Mutating a minibinder against a helix-turn-helix protein

The target, a helix-turn-helix domain-containing protein from Burkholderiaceae (possibly just one domain of it): MDTNVFYRGLGSSVRRAREASRLTQEELAAAIGISRTSLTNMELGRQRVLVDQLAGIASTLKVSIESLIPEVQSSDGPDATDDFASMPAVSQFIRTMQTHDKSST

The starting binder, 89 residues long: SSSSEEEREEILKEAEELLEIQKEAFRNPEEGINEETLRKIKEKINKIAEKMKEHGIDNPEEFKMLMMEILRLYRRIKILYKLIKENRQ

Folding the sequences together gives this model.
């Protein structure tokens, strides 16, 4: 998992939410107590985002924190599915939903 | 009989309670998201899925939507957990 890919996705989500709320970078930066330059770098994925900053962004923009977290595709494959390997019922449920092939069972 | 309907309602209640537990974790991530919380949520997800299968709840659209949302939030909680650990470095 490339950390740079994650922070670019996170920054893009922040920018989208900010624009949807019609705030400038300067306004959001002021609201969460950072410089405009830091917010610009955050939105471009050039800077790590602290959990407290993310919480402040979510509160200011009136969105949930989870909505700002990008869907990260696992390039490792096996690691992404290992969390559900010990839960056969969940794995079966996911397969039913992913196939879109209708199954009565 | 009505026992099937009672079981359905109990499963729905458990799924909705899990959603609230997950949402609460997002309200204060540094206190609410840790290894123990992840383990508990994963265990509850598995228990709900097993109950759905055991009671023949194959394809009700309502359970499908609830389980999808539960899994979506769980993946976000895992990501936040990783971020919290990396931020404390």
């Amino acid at each position: 998992m490339d950390t740079n890919v994650f922070y670019r996705g996170l920054g893009s989500s922040v920018r989208r939410a900010r624009e949807a709320s019609r705030l400038t970078q300067e306004e959001l930066a002021a609201a969460i107590g950072i410089s405009r330059t830091s917010l610009t770098n955050m939105e471009l994925g050039r800077q790590r985002v602290l959990v407290d900053q993310l919480a402040g962004i979510a509160s200011t923009l009136k969105v949930s924190i989870e909505s700002l977290i990008p869907e990260v595709q696992s390039s490792d494959g096996p690691d992404a599915t290992d969390d559900f390997a010990s839960m056969p019922a969940v794995s079966q449920f996911i397969r039913t939903m992913q196939t879109h092939d209708k199954s009565s069972t | 009989s009505s026992s099937s309907e009672e079981e359905r309602e109990e499963i729905l209640k458990e799924a909705e309670e899990l959603l609230e537990i997950q949402k609460e974790a997002f309200r204060n991530p540094e206190e609410g998201i840790n290894e123990e919380t992840l383990r508990k949520i994963k265990e509850k997800i598995n228990k709900i899925a097993e109950k759905m299968k055991e009671h023949g709840i194959d394809n009700p659209e309502e359970f499908k939507m609830l389980m999808m949302e539960i899994l979506r939030l769980y993946r976000r909680i895992k990501i936040l957990y990783k971020l919290i650990k990396e931020n404390r470095q």

The site includes a hydrophobic stretch near the target's C-terminus (Phe84, Met87, Val90, Phe93), further nonpolar residues (Phe6, Val51, Ile65, Ile69) and several acids (Asp52, Glu66, Glu71, Asp83). The binder meets it mainly through helices 2 and 3.

Nothing here is measured: every structure and every effect on binding is a model's prediction. Each trial mutates the incumbent, the best design so far. Mutated residues always belong to the binder, and the target's residues are identified as such.

Trial 1. Problem: What is the predicted consequence of Ile79 to Thr for binding? Solution: Essentially none, and the incumbent stays. In helix 3, Ile79 rests against target Phe6 and Ile69, and the smaller threonine reaches both, although a few contacts elsewhere lapse. Threonine is also branched and keeps a methyl group, which may be enough for this nonpolar spot.

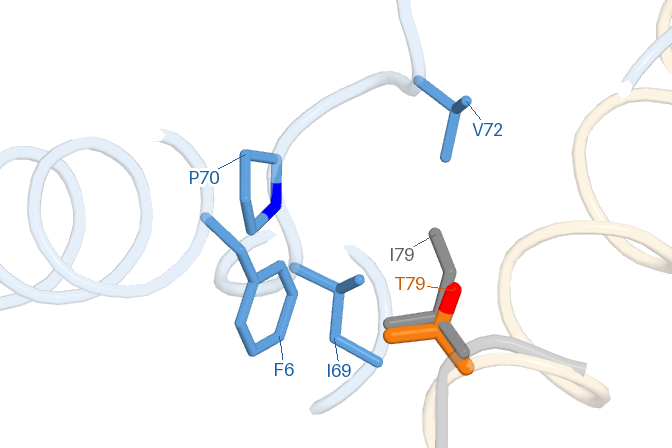
Ile79 to Thr beside target Phe6 and Ile69, with the old side chain in gray, the new in orange and target residues in blue. These views use one predicted model apiece and draw its polar contacts as dashes; the text goes by what most predictions agree on, which may be fewer bonds.

Trial 2. Problem: What do Glu30 to Leu and Arg76 to Phe do to predicted affinity? Solution: They lower it, and the model cannot place the variant reliably. Leucine removes a loop charge that sits unfavorably near target Asp52. Phenylalanine, however, cannot reproduce helix 3 Arg76's salt bridge to target Glu71 or its hydrogen bond to the backbone of target Ile69. That loss is a plausible cause, but the mutations are not separated.

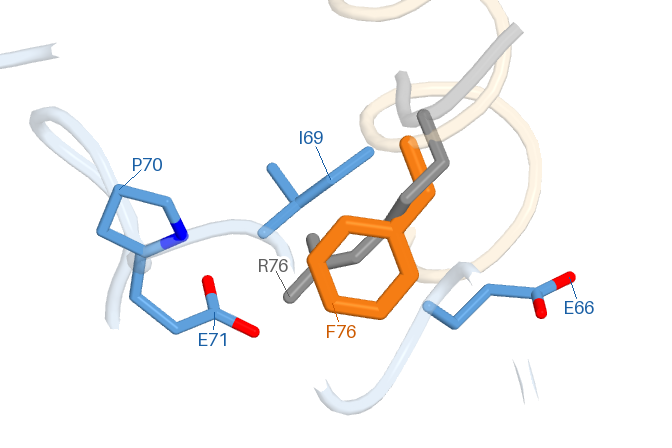
Arg76 to Phe, with target Glu66, Ile69 and Glu71.

Trial 3. Problem: Does Arg75 to Leu bring about stronger predicted binding than the incumbent's? Solution: No, it weakens greatly, and the binder's placement becomes uncertain. Arg75, in helix 3, forms a salt bridge with target Glu71, which leucine cannot do. This lone mutation suggests that a long, positive side chain matters here.

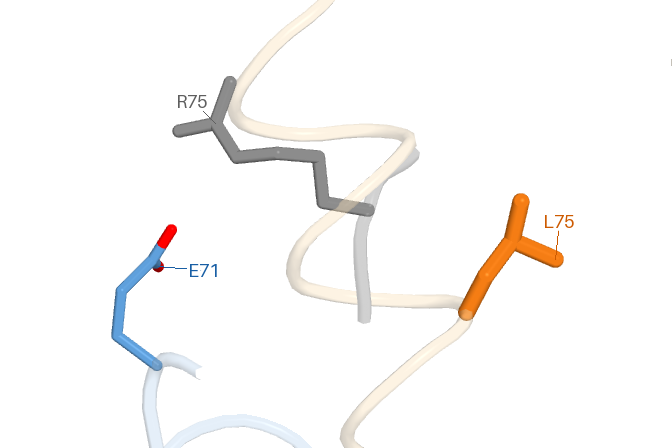
Arg75 to Leu, overlaid on the incumbent's pose, with target Glu71.

Trial 4. Problem: Is the combination of Met67 to Ile, Tyr74 to Gln and Arg76 to Asn expected to be affinity-enhancing, affinity-reducing or affinity-neutral? Solution: Strongly affinity-reducing, with no dependable complex to inspect. All lie in helix 3, where Met67 touches target Phe93, Tyr74 lies against target Phe84 and Arg76 pairs with target Glu71. Methionine's reach, an aromatic ring and a positive charge disappear together, so any could be responsible.

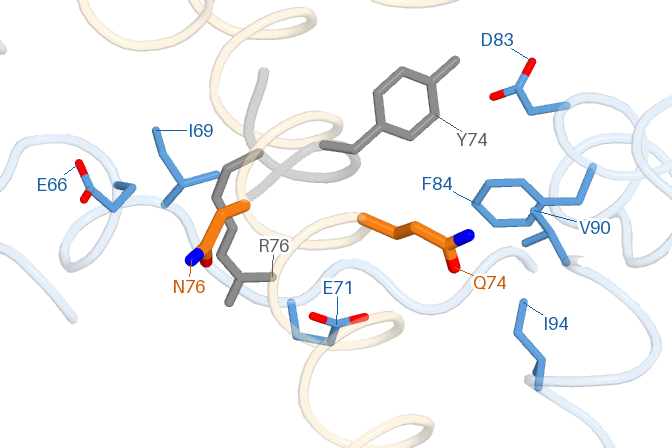
Arg76 to Asn and Tyr74 to Gln, overlaid on the incumbent's pose, with target Glu71, Asp83 and Phe84.

Trial 5. Problem: Which is predicted to bind more tightly, the incumbent or a variant with Glu30 to Leu and Lys53 to Ser? Solution: The incumbent, by a wide margin; the variant finds no convincing placement. Serine is probably too short to keep helix 2 Lys53's hydrogen bond to target Gln92. Leu30 again removes the like charge near target Asp52, but its own effect remains hidden by a companion mutation.

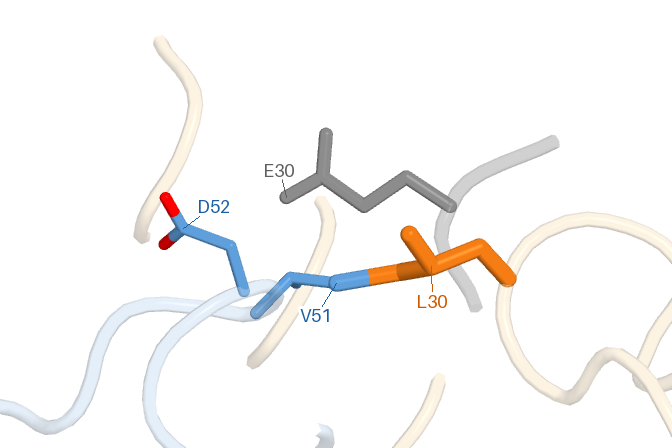
Glu30 to Leu, with target Val51 and Asp52.

Trial 6. Problem: Is the Phe26 to Lys variant predicted to be a poorer binder than the incumbent? Solution: Yes, and its position on the target is unresolved. Phe26, in helix 1, leans against target Glu66. A lysine might seem a natural partner for that acid, but the result suggests that nonpolar bulk serves better here, whether for the interface or for the binder's own fold.

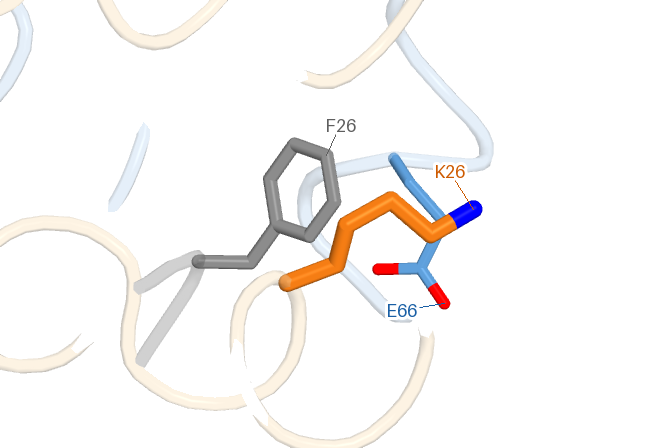
Phe26 to Lys, with target Glu66.

Trial 7. Problem: What consequence do Leu80 to Glu and Ile84 to Leu have for modelled binding? Solution: It becomes much weaker, and no trustworthy arrangement emerges. In helix 3, Leu80 covers target Ile65 and Ile69, while Ile84 touches target Val51. Burying a carboxylate against isoleucines is usually costly, making Glu80 the likelier cause, though the change of shape at 84 may contribute.

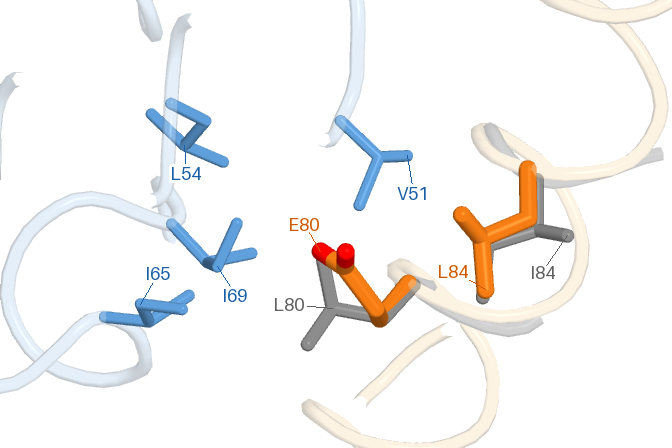
Leu80 to Glu and Ile84 to Leu, overlaid on the incumbent's pose, with target Val51, Ile65 and Ile69.

Trial 8. Problem: What do Glu50 to Ile and Lys78 to Glu do to computed affinity? Solution: They leave it about unchanged and are not kept. Position 50, in helix 2, only grazes target Ala89 either way. In helix 3, Glu78 trades a salt bridge with target Asp83 for a like-charge approach and contact with target Thr81. That bridge seems dispensable, or perhaps new packing by binder Ile45 and Asn46 on target Phe84 and Val90 compensates.

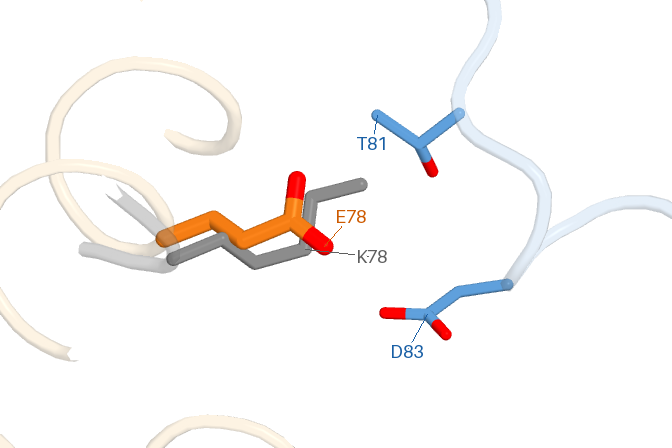
Lys78 to Glu, with target Thr81 and Asp83.

Trial 9. Problem: Do Lys42 to Arg and Tyr74 to Ile bring about stronger predicted binding? Solution: No, it weakens sharply, leaving the docking in doubt. Lys42, in helix 2, lies along target Met87, and arginine preserves its charge. Isoleucine removes the ring that Tyr74 sets against target Phe84. Both variants lacking this ring have fared badly, which hints at its importance without isolating it.

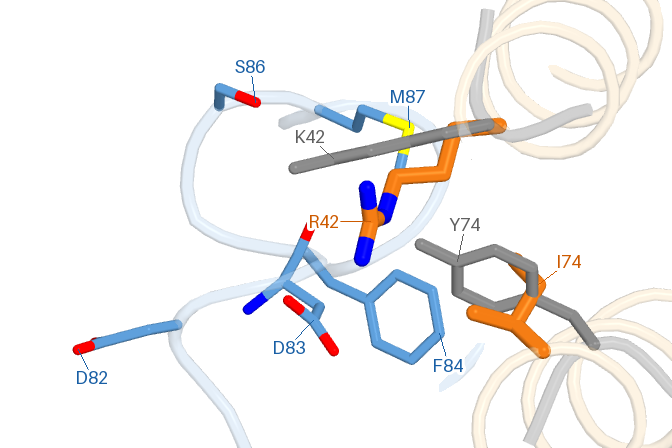
Lys42 to Arg and Tyr74 to Ile, overlaid on the incumbent's pose, with target Asp83, Phe84 and Met87.

Trial 10. Problem: How does the model class Glu30 to Tyr with Asn59 to Tyr: affinity-enhancing, affinity-reducing or affinity-neutral? Solution: Affinity-enhancing, and this variant becomes the incumbent. Both positions are in loops. Tyr30 replaces a like-charge encounter with target Asp52 by packing against that residue and target Val51. Tyr59 reaches target Phe93, where asparagine had no lasting contact. Binder Leu71 also gains target Phe93. Relieved repulsion and added packing probably help, in unknown shares.

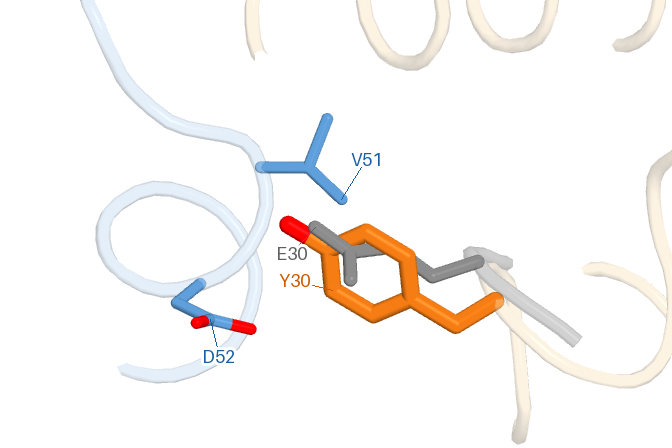
Glu30 to Tyr, with target Val51 and Asp52.

Trial 11. Problem: Which should bind more tightly according to the model, the Asn87 to Glu variant or the incumbent? Solution: The variant, by far, and it takes over as incumbent. Near the end of helix 3, Glu87 keeps asparagine's contact with target Leu50 and its hydrogen bond to the backbone of target Val51. It also packs against that valine, as binder Leu83 now does. The longer side chain may seat the helix better, but these modest changes do not fully explain so large a gain.

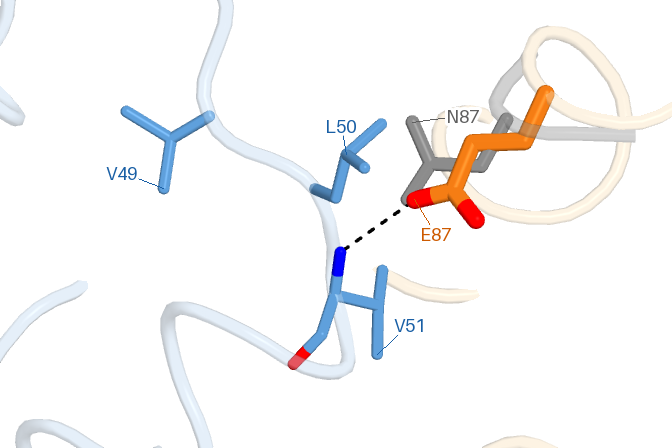
Asn87 to Glu, with target Val49, Leu50 and Val51.

Trial 12. Problem: Do Phe26 to Tyr and Ile79 to Trp make a poorer predicted binder? Solution: Yes, a poorer one. Tyr26 keeps phenylalanine's contacts with target Ile65 and Glu66. Trp79 retains target Phe6 and reaches target Met1, but loses target Ile69 and Val72, and binder Arg75's salt bridge to target Glu71 disappears. The large ring may fit poorly where threonine was tolerated, although Tyr26 cannot be ruled out.

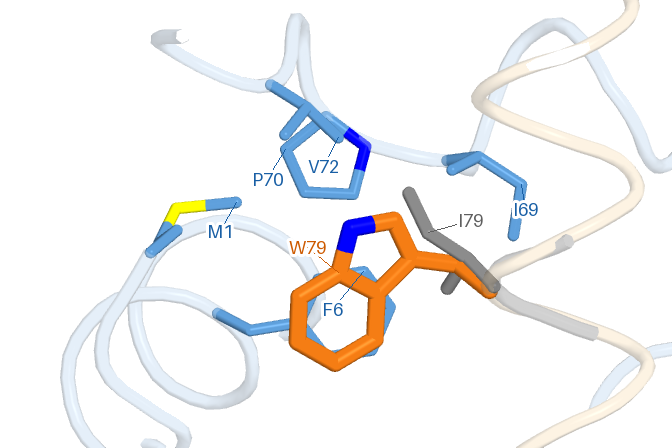
Ile79 to Trp, with target Met1, Phe6, Ile69 and Val72.

Trial 13. Problem: What consequence does Arg76 to Glu have for predicted binding? Solution: Binding becomes weaker. Glutamate still touches target Ile69, but loses the hydrogen bond to its backbone, the packing on target Glu66 and the salt bridge to target Glu71. Binder Arg75 loses its bridge too. This acidic patch appears to want a positive hydrogen-bond donor, consistent with the trials containing Phe76 and Asn76.

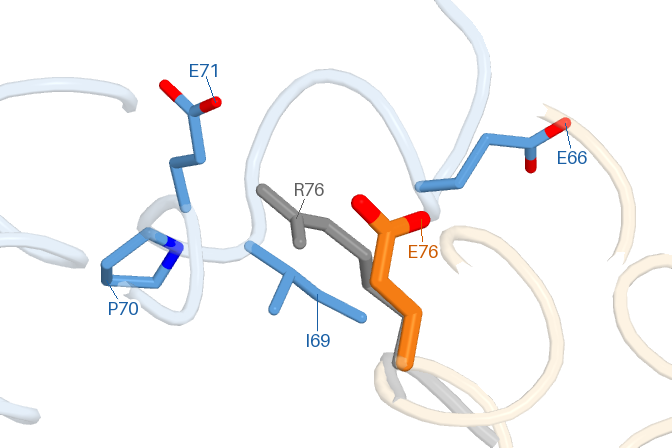
Arg76 to Glu, with target Glu66, Ile69 and Glu71.

Trial 14. Problem: What does Tyr59 to Phe do to expected affinity? Solution: It leaves it much the same, so Tyr59 stays. Without the hydroxyl, this loop residue no longer holds contact with target Phe93. That contact therefore seems to matter little, which points toward Tyr30 in trial 10, though the ring at 59 could help in other ways.

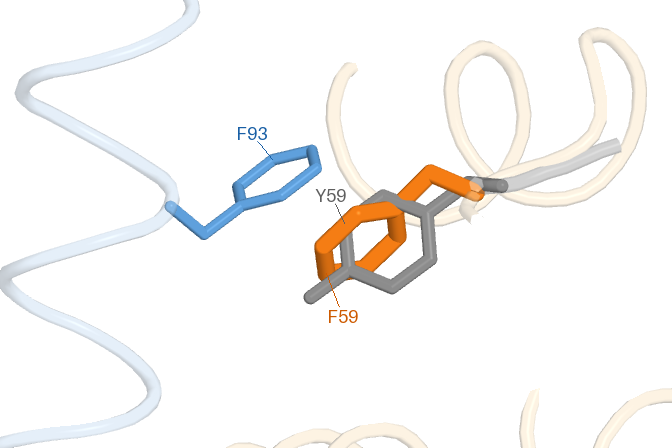
Tyr59 to Phe, with target Phe93.

Trial 15. Problem: Do Ile57 to Val, Leu73 to Phe and Lys78 to Pro yield stronger computed binding? Solution: No, it is far weaker, and the model settles on no reliable complex. Ile57 is a loop residue with no lasting target contact. In helix 3, Phe73 adds bulk where leucine meets target Glu66, and Pro78 removes the salt bridge to target Asp83. Since Glu78 was tolerated, proline's tendency to break helices is a likelier explanation than lost charge, but the other mutations may contribute.

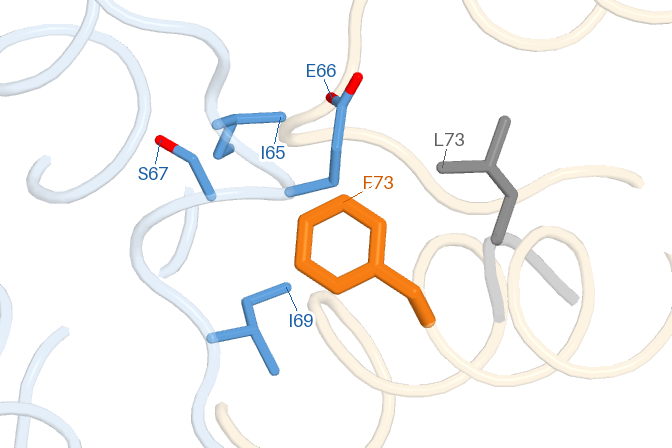
Leu73 to Phe, overlaid on the incumbent's pose, with target Ile65, Glu66 and Ile69.

Trial 16. Problem: Taken together, are Ile45 to Met, Leu71 to Ile and Arg76 to Lys predicted to enhance affinity, reduce it or be neutral? Solution: They enhance it, giving a new incumbent. In helix 2, Met45 keeps target Val90 and exchanges target Phe84 for Met87. In helix 3, Ile71 adds target Val90 to its contacts with target Phe84, Phe93 and Ile94. Lys76 forms salt bridges with both target Glu66 and Glu71 and hydrogen-bonds to the backbone of target Glu66 and Ile69. Each mutation preserves chemical character while seemingly refining fit, and none can be credited alone.

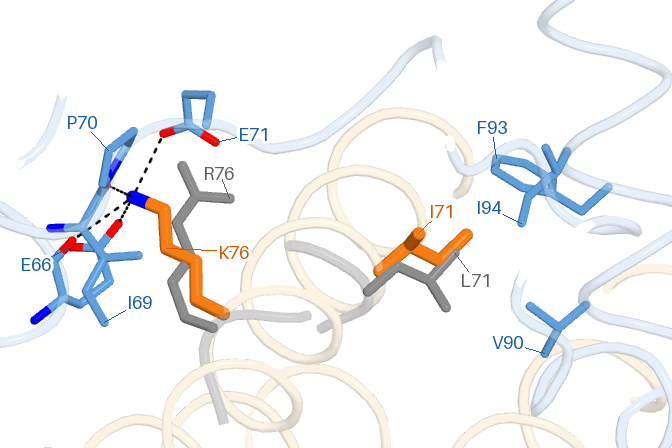
Arg76 to Lys and Leu71 to Ile, with target Glu66, Glu71, Val90 and Phe93.

Trial 17. Problem: Which has the tighter predicted binding, the incumbent or a variant with Phe26 to Leu, Asn46 to Glu and Met68 to Leu? Solution: Neither; they look equivalent, and the incumbent stays. Leu26 touches target Ile65 as well as Glu66, and Leu68, in helix 3, keeps target Phe93. In helix 2, Glu46 adds packing on target Pro88 and Ala89 and a hydrogen bond to the backbone of target Val90. However, binder Arg72 and Lys76 lose their salt bridges to target Glu66, so gains and losses may cancel.

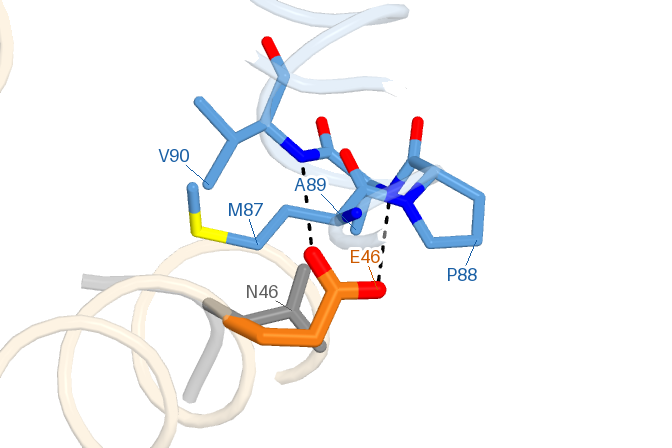
Asn46 to Glu, with target Met87, Pro88, Ala89 and Val90.

Trial 18. Problem: Is a variant with Asn46 to Leu and Ile71 to Phe expected to bind more poorly than the incumbent? Solution: Yes, more poorly. Leu46 touches target Met87 and Val90 but gives up the hydrogen bond to the backbone of target Ala89. Phe71 keeps only target Ile94, losing target Phe84, Val90 and Phe93, and binder Met45 also loses its target contacts. The ring may be too bulky to nestle in this cluster, though the lost hydrogen bond could matter too.

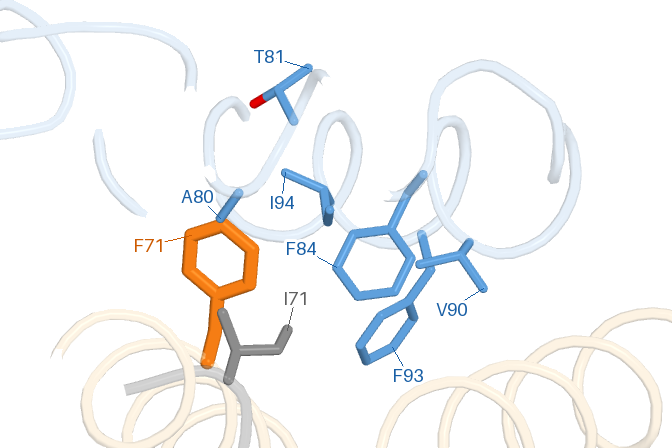
Ile71 to Phe, with target Phe84, Val90, Phe93 and Ile94.

Trial 19. Problem: What is the modelled consequence of Tyr30 to Leu and Asn46 to Glu for binding? Solution: Next to none, and neither is adopted. Leu30 still packs against target Val51 and Asp52, but loses tyrosine's hydrogen bond to the backbone of target Asp52. Glu46 makes the same added contacts as in trial 17, again with no net gain. Leucine thus seems acceptable at 30 here, which casts suspicion on its companion mutations in trials 2 and 5.

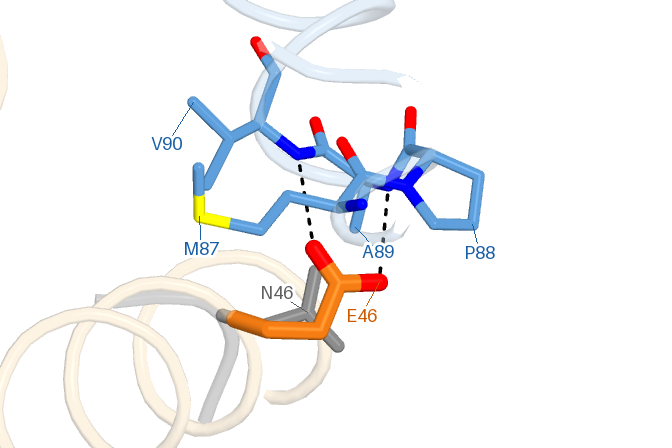
Asn46 to Glu, with target Met87, Pro88, Ala89 and Val90.

The best design overall comes from trial 16 and carries Glu30 to Tyr, Ile45 to Met, Asn59 to Tyr, Leu71 to Ile, Arg76 to Lys and Asn87 to Glu. It is predicted to bind far better than the starting design, and the model is confident of its interface.

Its sequence: SSSSEEEREEILKEAEELLEIQKEAFRNPYEGINEETLRKIKEKMNKIAEKMKEHGIDYPEEFKMLMMEIIRLYRKIKILYKLIKEERQ

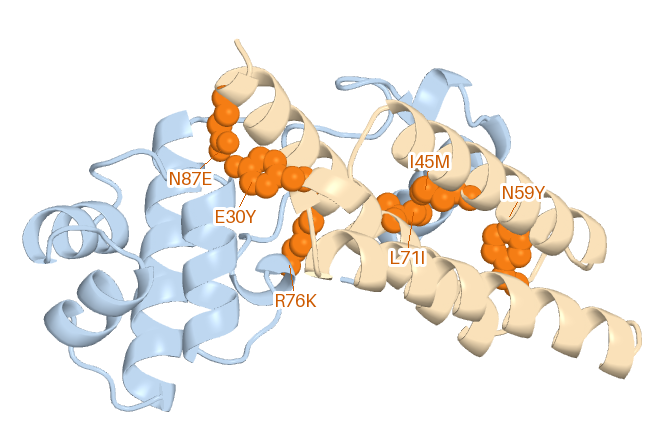
The whole final complex, with the target in pale blue, the binder in pale orange and side chains that differ from the start as orange spheres.

What does this target want from a binder? The predictions favor an intact helix 3 that matches each patch along its path. Facing the target's acidic Glu66 and Glu71, they favor lysine or arginine at binder position 76. They also favor keeping Arg75, although in the final model it packs against target Val72 and Phe84 while binder Arg72 bridges to the acids.

Against the target's C-terminal hydrophobic cluster, they favor aliphatic side chains at binder positions 45 and 71 and probably a ring at 74. Around target Phe6, Ile65 and Ile69, they favor a modestly sized residue at 79 and a nonpolar one at 80. Near target Val51, they favor Glu87, the clearest single gain, and an uncharged packing residue at 30. Position 26 appears to prefer nonpolar bulk, while 50 and the charge at 78 seem more forgiving.

The predictions argue against glutamate at 76, leucine at 75 and lysine at 26. On the weaker evidence of combined mutations, they also discourage an acid at 80, large rings at 71 or 79, and proline within helix 3.